# A nanobody against a Prevotella leucine-rich repeat protein

The surface this nanobody covers is a patch of loops on a leucine-rich repeat protein from Prevotella sp. Arginine and lysine side chains lie across the middle, with small and nonpolar residues to one side and several aspartates to the other. All structures and binding effects here are predictions, and none comes from a measurement.

Target sequence: METIDNGAFACSRIEQINIPSHIKTIGLSAFRNTGLKSLVIEKSDDDSEKCMICRQAFKHCMQLKKVYLSKNVCLNDDTVFSDCPVLKTIEFDNPEVACK

Starting nanobody: QVKLEESGGGLVQAGGSLRLSCAASGSTSGIEDIGWFRQAPGKEREFVADITLSTGSTYYADSVKGRFTIYRDNYKNTVYLQMNSLKPEDTAVYYCNAVDLRDMKEYWGQGTQVTVSS

Predicted starting complex, target first:
């Protein structure tokens, strides 16, 4: 599985998830309005592996505090983490990799 | 099917104001967010602002914070973007966008031109 479909976990009670490095797409609103407290996108040794995080993928994650992103993660736009009121830290493996 | 219709664009001098409107029609019961993107010539489309209809929560791009205000009327089918202290850099085609959580799709309007002269 290389894609987490649009809305796949929206409004679910999920509190933790580690997203495997082979996931290439996290769809529109895929984790919107979830109970996530932390997010880890697992590191890949293969620099050619890229993960696109689509619009509003983590919008309204009211408990999300920490996000760790691998160097190959691309954020589609400013809406990916919109309305995450307790989000304090987004950490990147390599700060030059976050695309638009 | 959702149809979005923008209005309110035009030509204005720097420092001036405009109000854009986006009217949603059709099968609107699943729409959760209405917002605005803009695209200047030769640039990629960029997010401006949105409002979540169920909560009234708003979110703004850093480039427009403090100058633009997004709000809805009491009937929920029309969203406005009040644009104050306009700069030439705000010149773009402004597109209304809606996110529908029942069908997990987004919908786009046809765009309205905003031109800010120096």
């Amino acid at each position: 599985m290389e894609t987490i479909d649009n809305g796949a976990f929206a409004c679910s009670r999920i509190e933790q998830i580690n997203i495997p490095s082979h996931i290439k797409t996290i769809g529109l609103s895929a984790f919107r309005n979830t109970g996530l407290k932390s997010l880890v996108i697992e590191k890949s040794d293969d620099d050619s592996e890229k993960c696109m995080i689509c619009r509003q993928a983590f919008k309204h994650c009211m408990q999300l505090k920490k996000v760790y992103l691998s160097k190959n993660v691309c954020l589609n736009d400013d809406t990916v983490f919109s309305d995450c009121p307790v989000l304090k830290t987004i950490e990147f493996d390599n700060p030059e990799v976050a695309c638009k | 099917q959702v149809k979005l219709e923008e209005s309110g664009g035009g030509l204005v001098q720097a420092g001036g104001s405009l109000r854009l409107s986006c009217a949603a029609s059709g099968s609107t019961s699943g729409i959760e967010d209405i917002g605005w993107f803009r695209q200047a010539p030769g640039k990629e489309r960029e997010f401006v602002a949105d409002i979540t209809l169920s909560t009234g929560s708003t979110y703004y791009a850093d480039s427009v914070k403090g100058r633009f205000t997004i709000y809805r009327d009491n009937y929920k089918n029309t969203v406005y973007l009040q644009m104050n202290s306009l700069k030439p850099e705000d010149t773009a085609v402004y597109y209304c966008n809606a996110v529908d959580l029942r069908d997990m799709k987004e919908y786009w309007g046809q765009g309205t031109q905003v031109t800010v002269s120096s």

Numbering runs sequentially along each chain rather than following an antibody scheme. Every replacement is in the nanobody, and each round is compared with the template, meaning the best design so far.

## The CDR2 and CDR3 contacts

Round 1 combines Tyr59→Thr in CDR2 with Leu101→Met in CDR3. Tyr59 rests against the target's Asp78 and Ser82, and Leu101 against its Arg32. Set against the template, the variant is predicted to bind better, and it becomes the new template.

Thr59 keeps only the Ser82 contact, while Met101 reaches the target's Ser29 as well as Arg32. Framework Phe47 also picks up target Asp77, and Val99 loses target Gln56. Flexible, unbranched methionine may fit along the arginine better than leucine does, but this round cannot divide the credit.

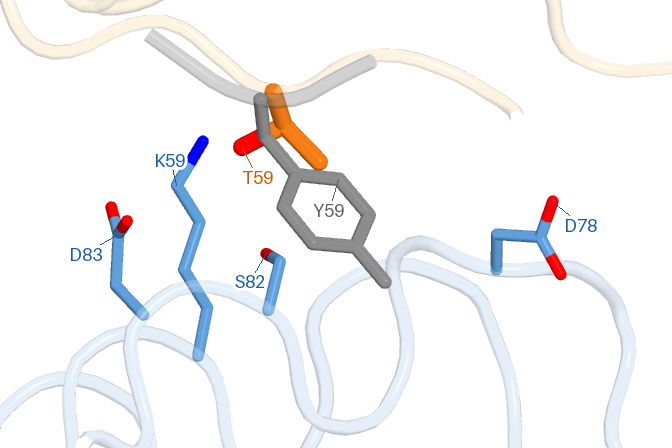
Tyr59→Thr near target Lys59, Asp78, Ser82 and Asp83, with the old side chain gray, the new one orange and target residues blue. In every panel, a dashed line is a polar contact in that particular model; the description keeps to bonds found in a majority of the models.

Round 2 makes Asp50→Asn in CDR2, where the aspartate forms a salt bridge with the target's Lys59. So, variant versus template: predicted binding is far weaker, and Asp50 stays. No reliable bound arrangement emerges. Asparagine is almost the same size but neutral, which suggests that the negative charge matters here.

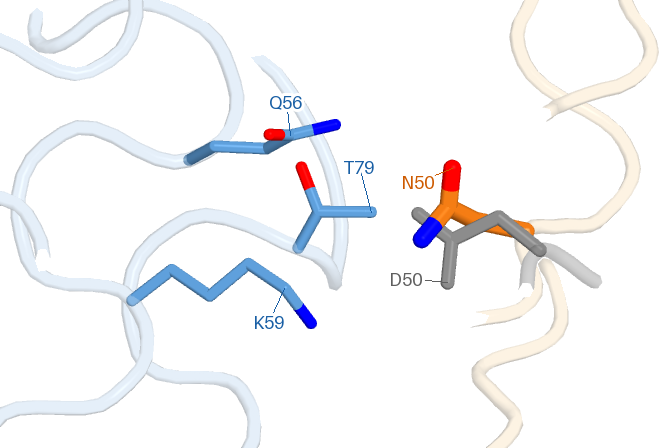
Asp50→Asn with target Gln56, Lys59 and Thr79.

Round 3 pairs Thr58→Pro in CDR2 with Val99→Pro in CDR3. Thr58 has no consistent partner, and Val99 touches the target's Leu28. Predicted binding goes down, so neither is kept.

Pro58 makes no lasting contact either, and Pro99 still touches Leu28. Asp50 even gains a hydrogen bond to target Gln56, so the contacts don't explain the loss. Proline restricts the backbone and removes an amide hydrogen, which could be costly at either site.

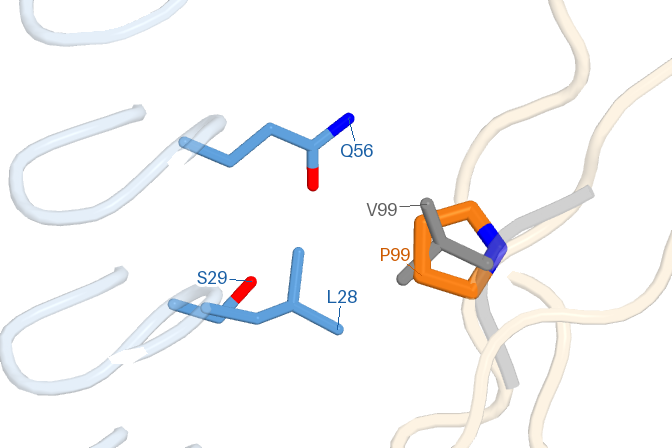
Val99→Pro with target Leu28, Ser29 and Gln56.

Round 4 tries Ser57→Tyr in CDR2, where the serine hydrogen-bonds to the target's Asp83. The replacement boosts predicted affinity and joins the template.

Tyr57 lies against target Ser82 and Asp83 and hydrogen-bonds to the Asp83 backbone. Elsewhere, Asp50 bonds to target Gln56, Thr59 meets target Thr79, and nanobody Asp62 comes near the like-charged target Asp78. The likely benefit is that a ring covers surface a serine cannot reach.

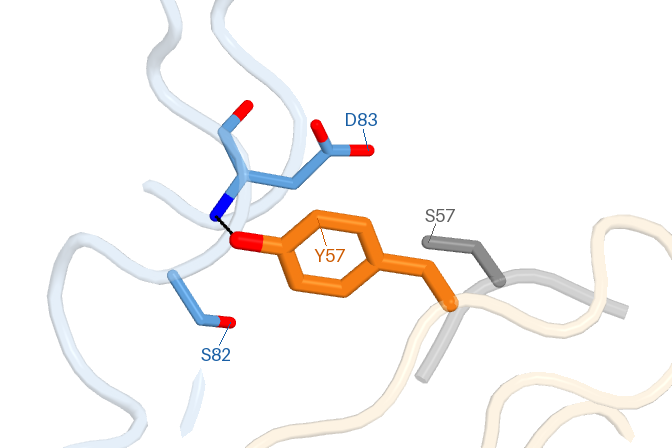
Ser57→Tyr with target Ser82 and Asp83.

## Around the target's Arg55 and Asp83

Round 5 is Asn97→Ser in CDR3. Asn97 hydrogen-bonds to the target's Arg55 in the starting model but has no steady partner in the current template. When the two designs are compared, the variant's computed binding is superior, and Ser97 is carried forward.

Ser97 hydrogen-bonds to Arg55, and Val99 now leans on that arginine too. Tyr57 loses target Ser82, Thr59 loses target Thr79, and Asp62 is no longer close to target Asp78. A shorter polar side chain may give Arg55 room to settle against the nanobody.

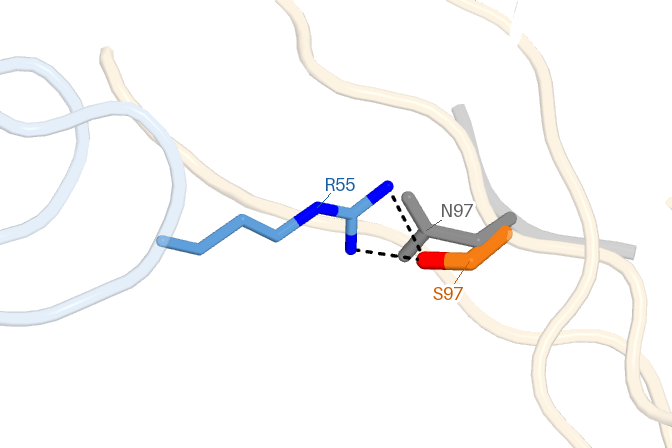
Asn97→Ser with target Arg55.

Round 6 makes Tyr57→Phe, at the ring that contacts the target's Asp83 and hydrogen-bonds to its backbone. The two designs are predicted to bind about the same, and the template keeps tyrosine.

Phe57 still rests on Asp83 without the hydrogen bond, and Asp50 shows its salt bridge to target Lys59. Since the hydroxyl appears dispensable, the gain over serine probably comes from the ring.

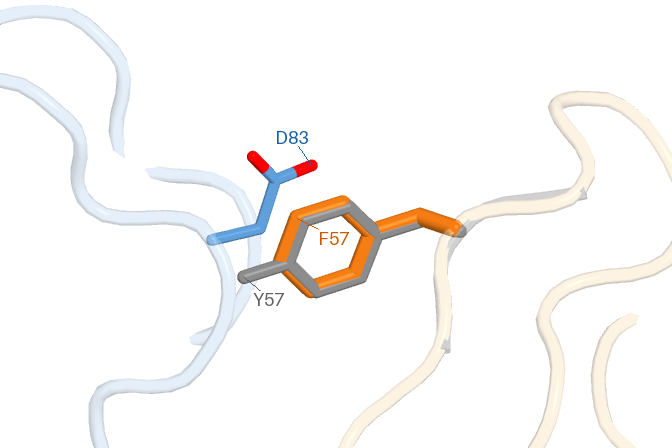
Tyr57→Phe with target Asp83.

Round 7 tries Glu106→Asn in CDR3, where the glutamate forms a salt bridge with the target's Arg55. Modelled binding drops sharply, so Glu106 remains.

Asn106 still hydrogen-bonds to Arg55, and Asp50 now pairs with that arginine, but evidently neither makes up the loss. Asparagine is both neutral and shorter, so charge, reach or both could be responsible.

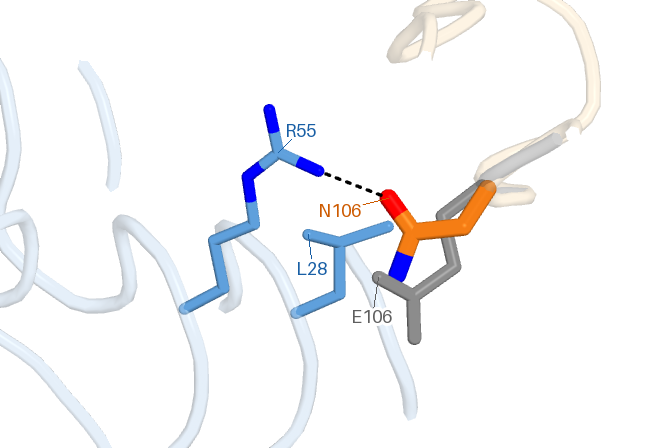
Glu106→Asn with target Leu28 and Arg55.

## Across the middle of the patch

Round 8 combines Asp50→Asn with Thr59→Tyr. In this template, Asp50 hydrogen-bonds to the target's Gln56 and Thr59 touches its Ser82. The pair severely compromises predicted affinity and is dropped.

The model finds no convincing way to dock the variant. Asn50 does the same by itself in round 2, so this says little about tyrosine at 59.

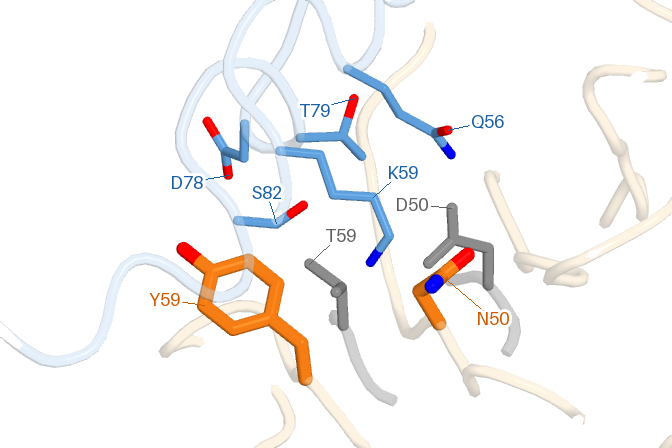
Thr59→Tyr and Asp50→Asn with target Gln56, Lys59, Asp78, Thr79 and Ser82.

Round 9 brings Ser97→Asn and Val99→Phe. Ser97 bonds to the target's Arg55, while Val99 nestles among its Leu28, Arg55 and Gln56. Next to the template, the variant's predicted binding is far inferior, and both are discarded.

Asn97 has no stable contact. Phe99 touches target Leu28 and Ser29, giving up Arg55 and Gln56, and Met101 loses Ser29. The ring may be too bulky for the space valine fills, although undoing round 5 probably contributes too.

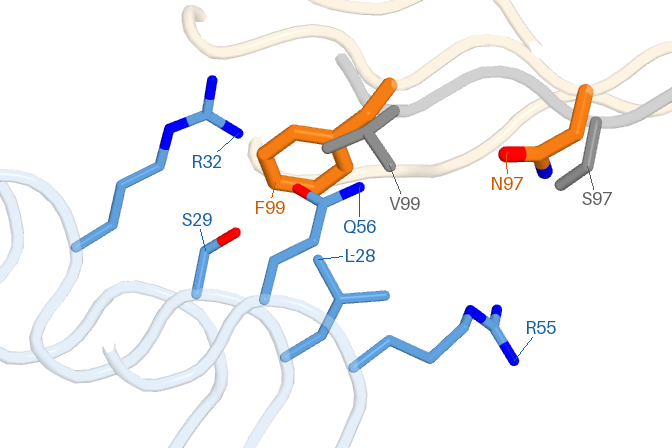
Val99→Phe and Ser97→Asn with target Leu28, Ser29, Arg32, Arg55 and Gln56.

Round 10 restores two starting residues through Ser97→Asn and Met101→Leu. Ser97 is bonded to the target's Arg55, and Met101 spans its Ser29 and Arg32. The variant is expected to bind much more weakly, so the template stands.

Asn97 does hydrogen-bond to Arg55 here, but Val99 loses its contact with that arginine, and Leu101 touches only Arg32. Serine's advantage may therefore lie in fit more than in the hydrogen bond. The drop exceeds the gain in round 5, hinting that methionine also helps.

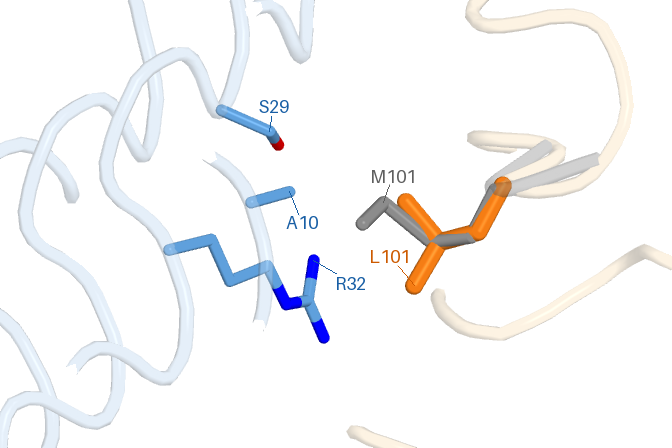
Met101→Leu with target Ala10, Ser29 and Arg32.

Round 11 pairs Asp33→Ser in CDR1 with Glu106→Asp. Asp33 forms salt bridges with the target's Arg32 and Lys59, and Glu106 with its Arg55. Predicted binding falls steeply, and neither replacement is kept.

No dependable complex is modelled. One change removes a charge and the other shortens the reach of a charge, so the pair could disturb all three salt bridges. Their separate costs are unknown.

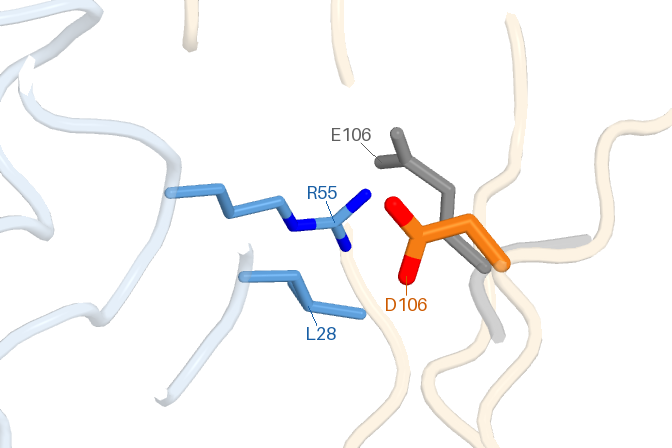
Glu106→Asp with target Leu28 and Arg55, the variant overlaid on the earlier design's pose.

## The flanks of the patch

Round 12 makes Tyr57→His and, in CDR3, Lys105→Ser. Tyr57 contacts the target's Asp83 and bonds to its backbone, while Lys105 only grazes target Leu28. Together they greatly reduce computed affinity, leaving the template unchanged.

His57 touches Asp83 without the hydrogen bond, and Ser105 has no regular partner. Met104 also loses its backbone hydrogen bond to target Asn6. Phenylalanine manages without the Asp83 bond, so that loss alone is an unlikely cause. Histidine's smaller, more polar ring or a shift in CDR3 might be responsible.

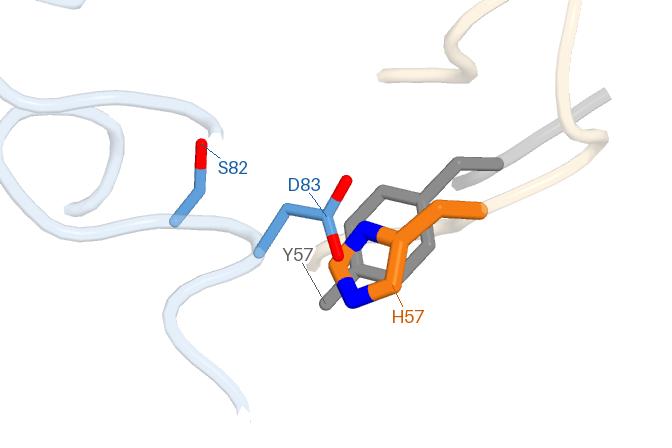
Tyr57→His with target Ser82 and Asp83.

Round 13 tries Met101→Tyr, at the side chain lying across the target's Ser29 and Arg32. Compared with the template, the variant is predicted to be the poorer binder, and Met101 stays.

Tyr101 makes no sustained contact, while nanobody Glu32 forms a salt bridge with target Arg32. A rigid ring apparently cannot follow this surface as methionine does, and the new charge pair does not seem to compensate.

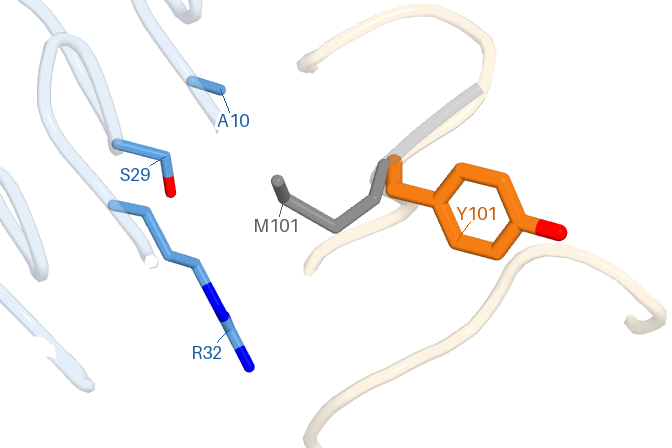
Met101→Tyr with target Ala10, Ser29 and Arg32.

## CDR1 and its CDR3 neighbours

Round 14 combines Glu32→Leu in CDR1 with Val99→Tyr. Glu32 just brushes the target's Arg32, and Val99 sits against its Leu28, Arg55 and Gln56. The variant comes out far weaker in predicted binding and is set aside.

It has no well-defined placement on the target. Crowding at 99 would fit round 9, but removing an acid near an arginine could also hurt.

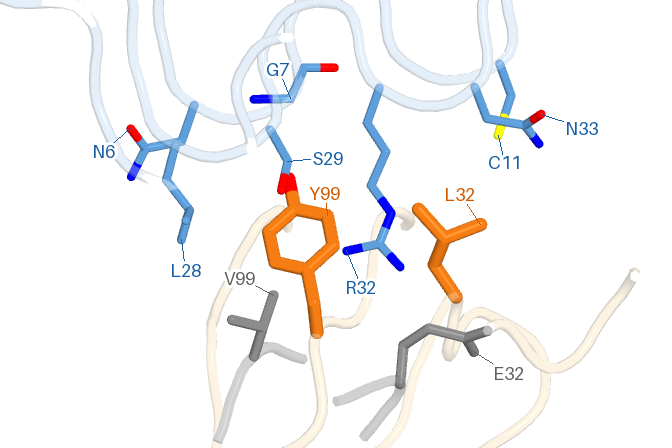
Val99→Tyr and Glu32→Leu with target Asn6, Gly7, Cys11, Leu28, Ser29, Arg32 and Asn33.

Round 15 makes Asp33→Tyr and Ser97→Trp. Asp33 bridges the target's Arg32 and Lys59, and Ser97 bonds to its Arg55. Expected binding goes down a long way, and the template keeps both residues.

The model cannot place this variant with confidence. Lost charge at 33 and a very large ring beside Arg55 are both plausible causes.

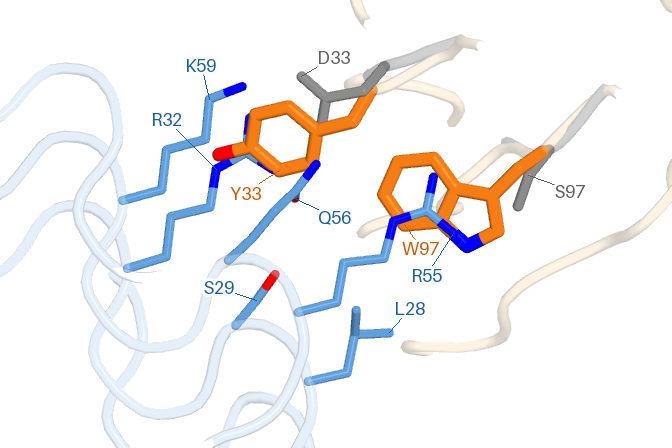
Asp33→Tyr and Ser97→Trp with target Leu28, Ser29, Arg32, Arg55, Gln56 and Lys59, the variant overlaid on the earlier design's pose.

Round 16 tries Asp33→Gln alone, again at the partner of the target's Arg32 and Lys59. The replacement badly compromises predicted affinity and is not adopted.

Here too, no credible complex appears. Glutamine can hydrogen-bond, but it is longer and uncharged. Serine and tyrosine are also neutral, so a need for negative charge fits every variant at 33, though only this one isolates the position.

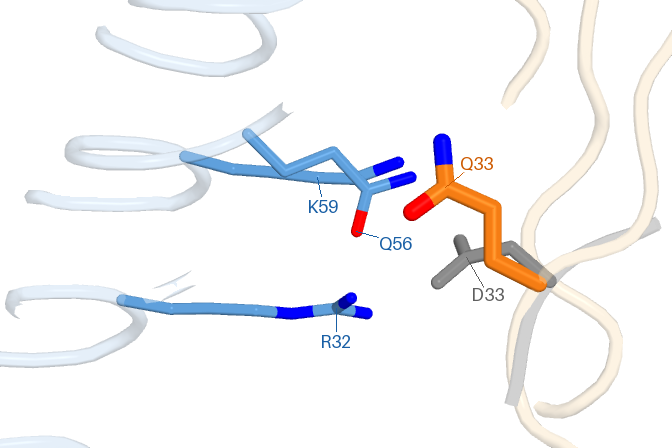
Asp33→Gln with target Arg32, Gln56 and Lys59, the variant overlaid on the earlier design's pose.

## What this target wants

The best design is the template from round 5, carrying Ser57→Tyr, Tyr59→Thr, Asn97→Ser and Leu101→Met. It is predicted to bind far better than the starting nanobody, with moderate confidence in the modelled interface.

Final nanobody: QVKLEESGGGLVQAGGSLRLSCAASGSTSGIEDIGWFRQAPGKEREFVADITLSTGYTTYADSVKGRFTIYRDNYKNTVYLQMNSLKPEDTAVYYCSAVDMRDMKEYWGQGTQVTVSS

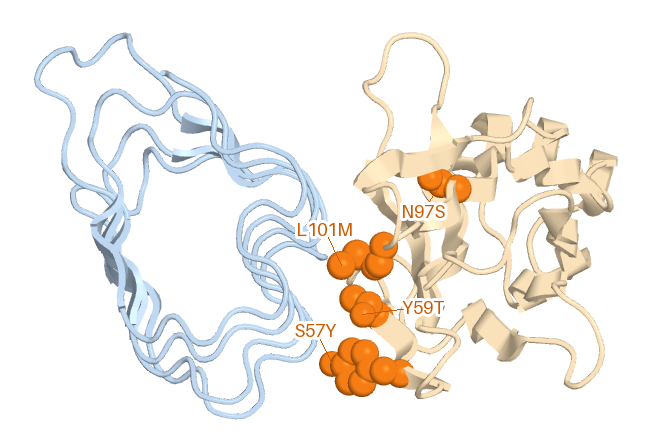
The whole final complex, with the target pale blue, the nanobody pale orange and the side chains that differ from the start as orange spheres.

Above all, the predictions favor acids facing the target's basic residues. Asp33 pairs with target Arg32 and Lys59, and Glu106 with target Arg55. Asp50 hydrogen-bonds to target Gln56 in the final model and pairs with Lys59 in several others. A neutral amide at any of these three positions causes a large predicted loss.

Beside the target's Arg55, the predictions favor compact residues: a small polar serine at 97 and valine at 99. They prefer a flexible methionine at 101, across target Ser29 and Arg32, and a tyrosine or phenylalanine ring at 57, against target Asp83. Thr59 suits the contact with target Ser82, though its own contribution is never isolated. Framework Phe37 and Phe47 cover target Arg55 and the Asp77 to Thr79 stretch, and Met104 meets target Asn6 and Gly7, but these three go untested.

The predictions argue against neutralizing the three acids or putting tyrosine at 101. They also discourage large rings at 97 and 99, prolines at 58 and 99, and histidine at 57, with less certainty because each of those appears only alongside another replacement.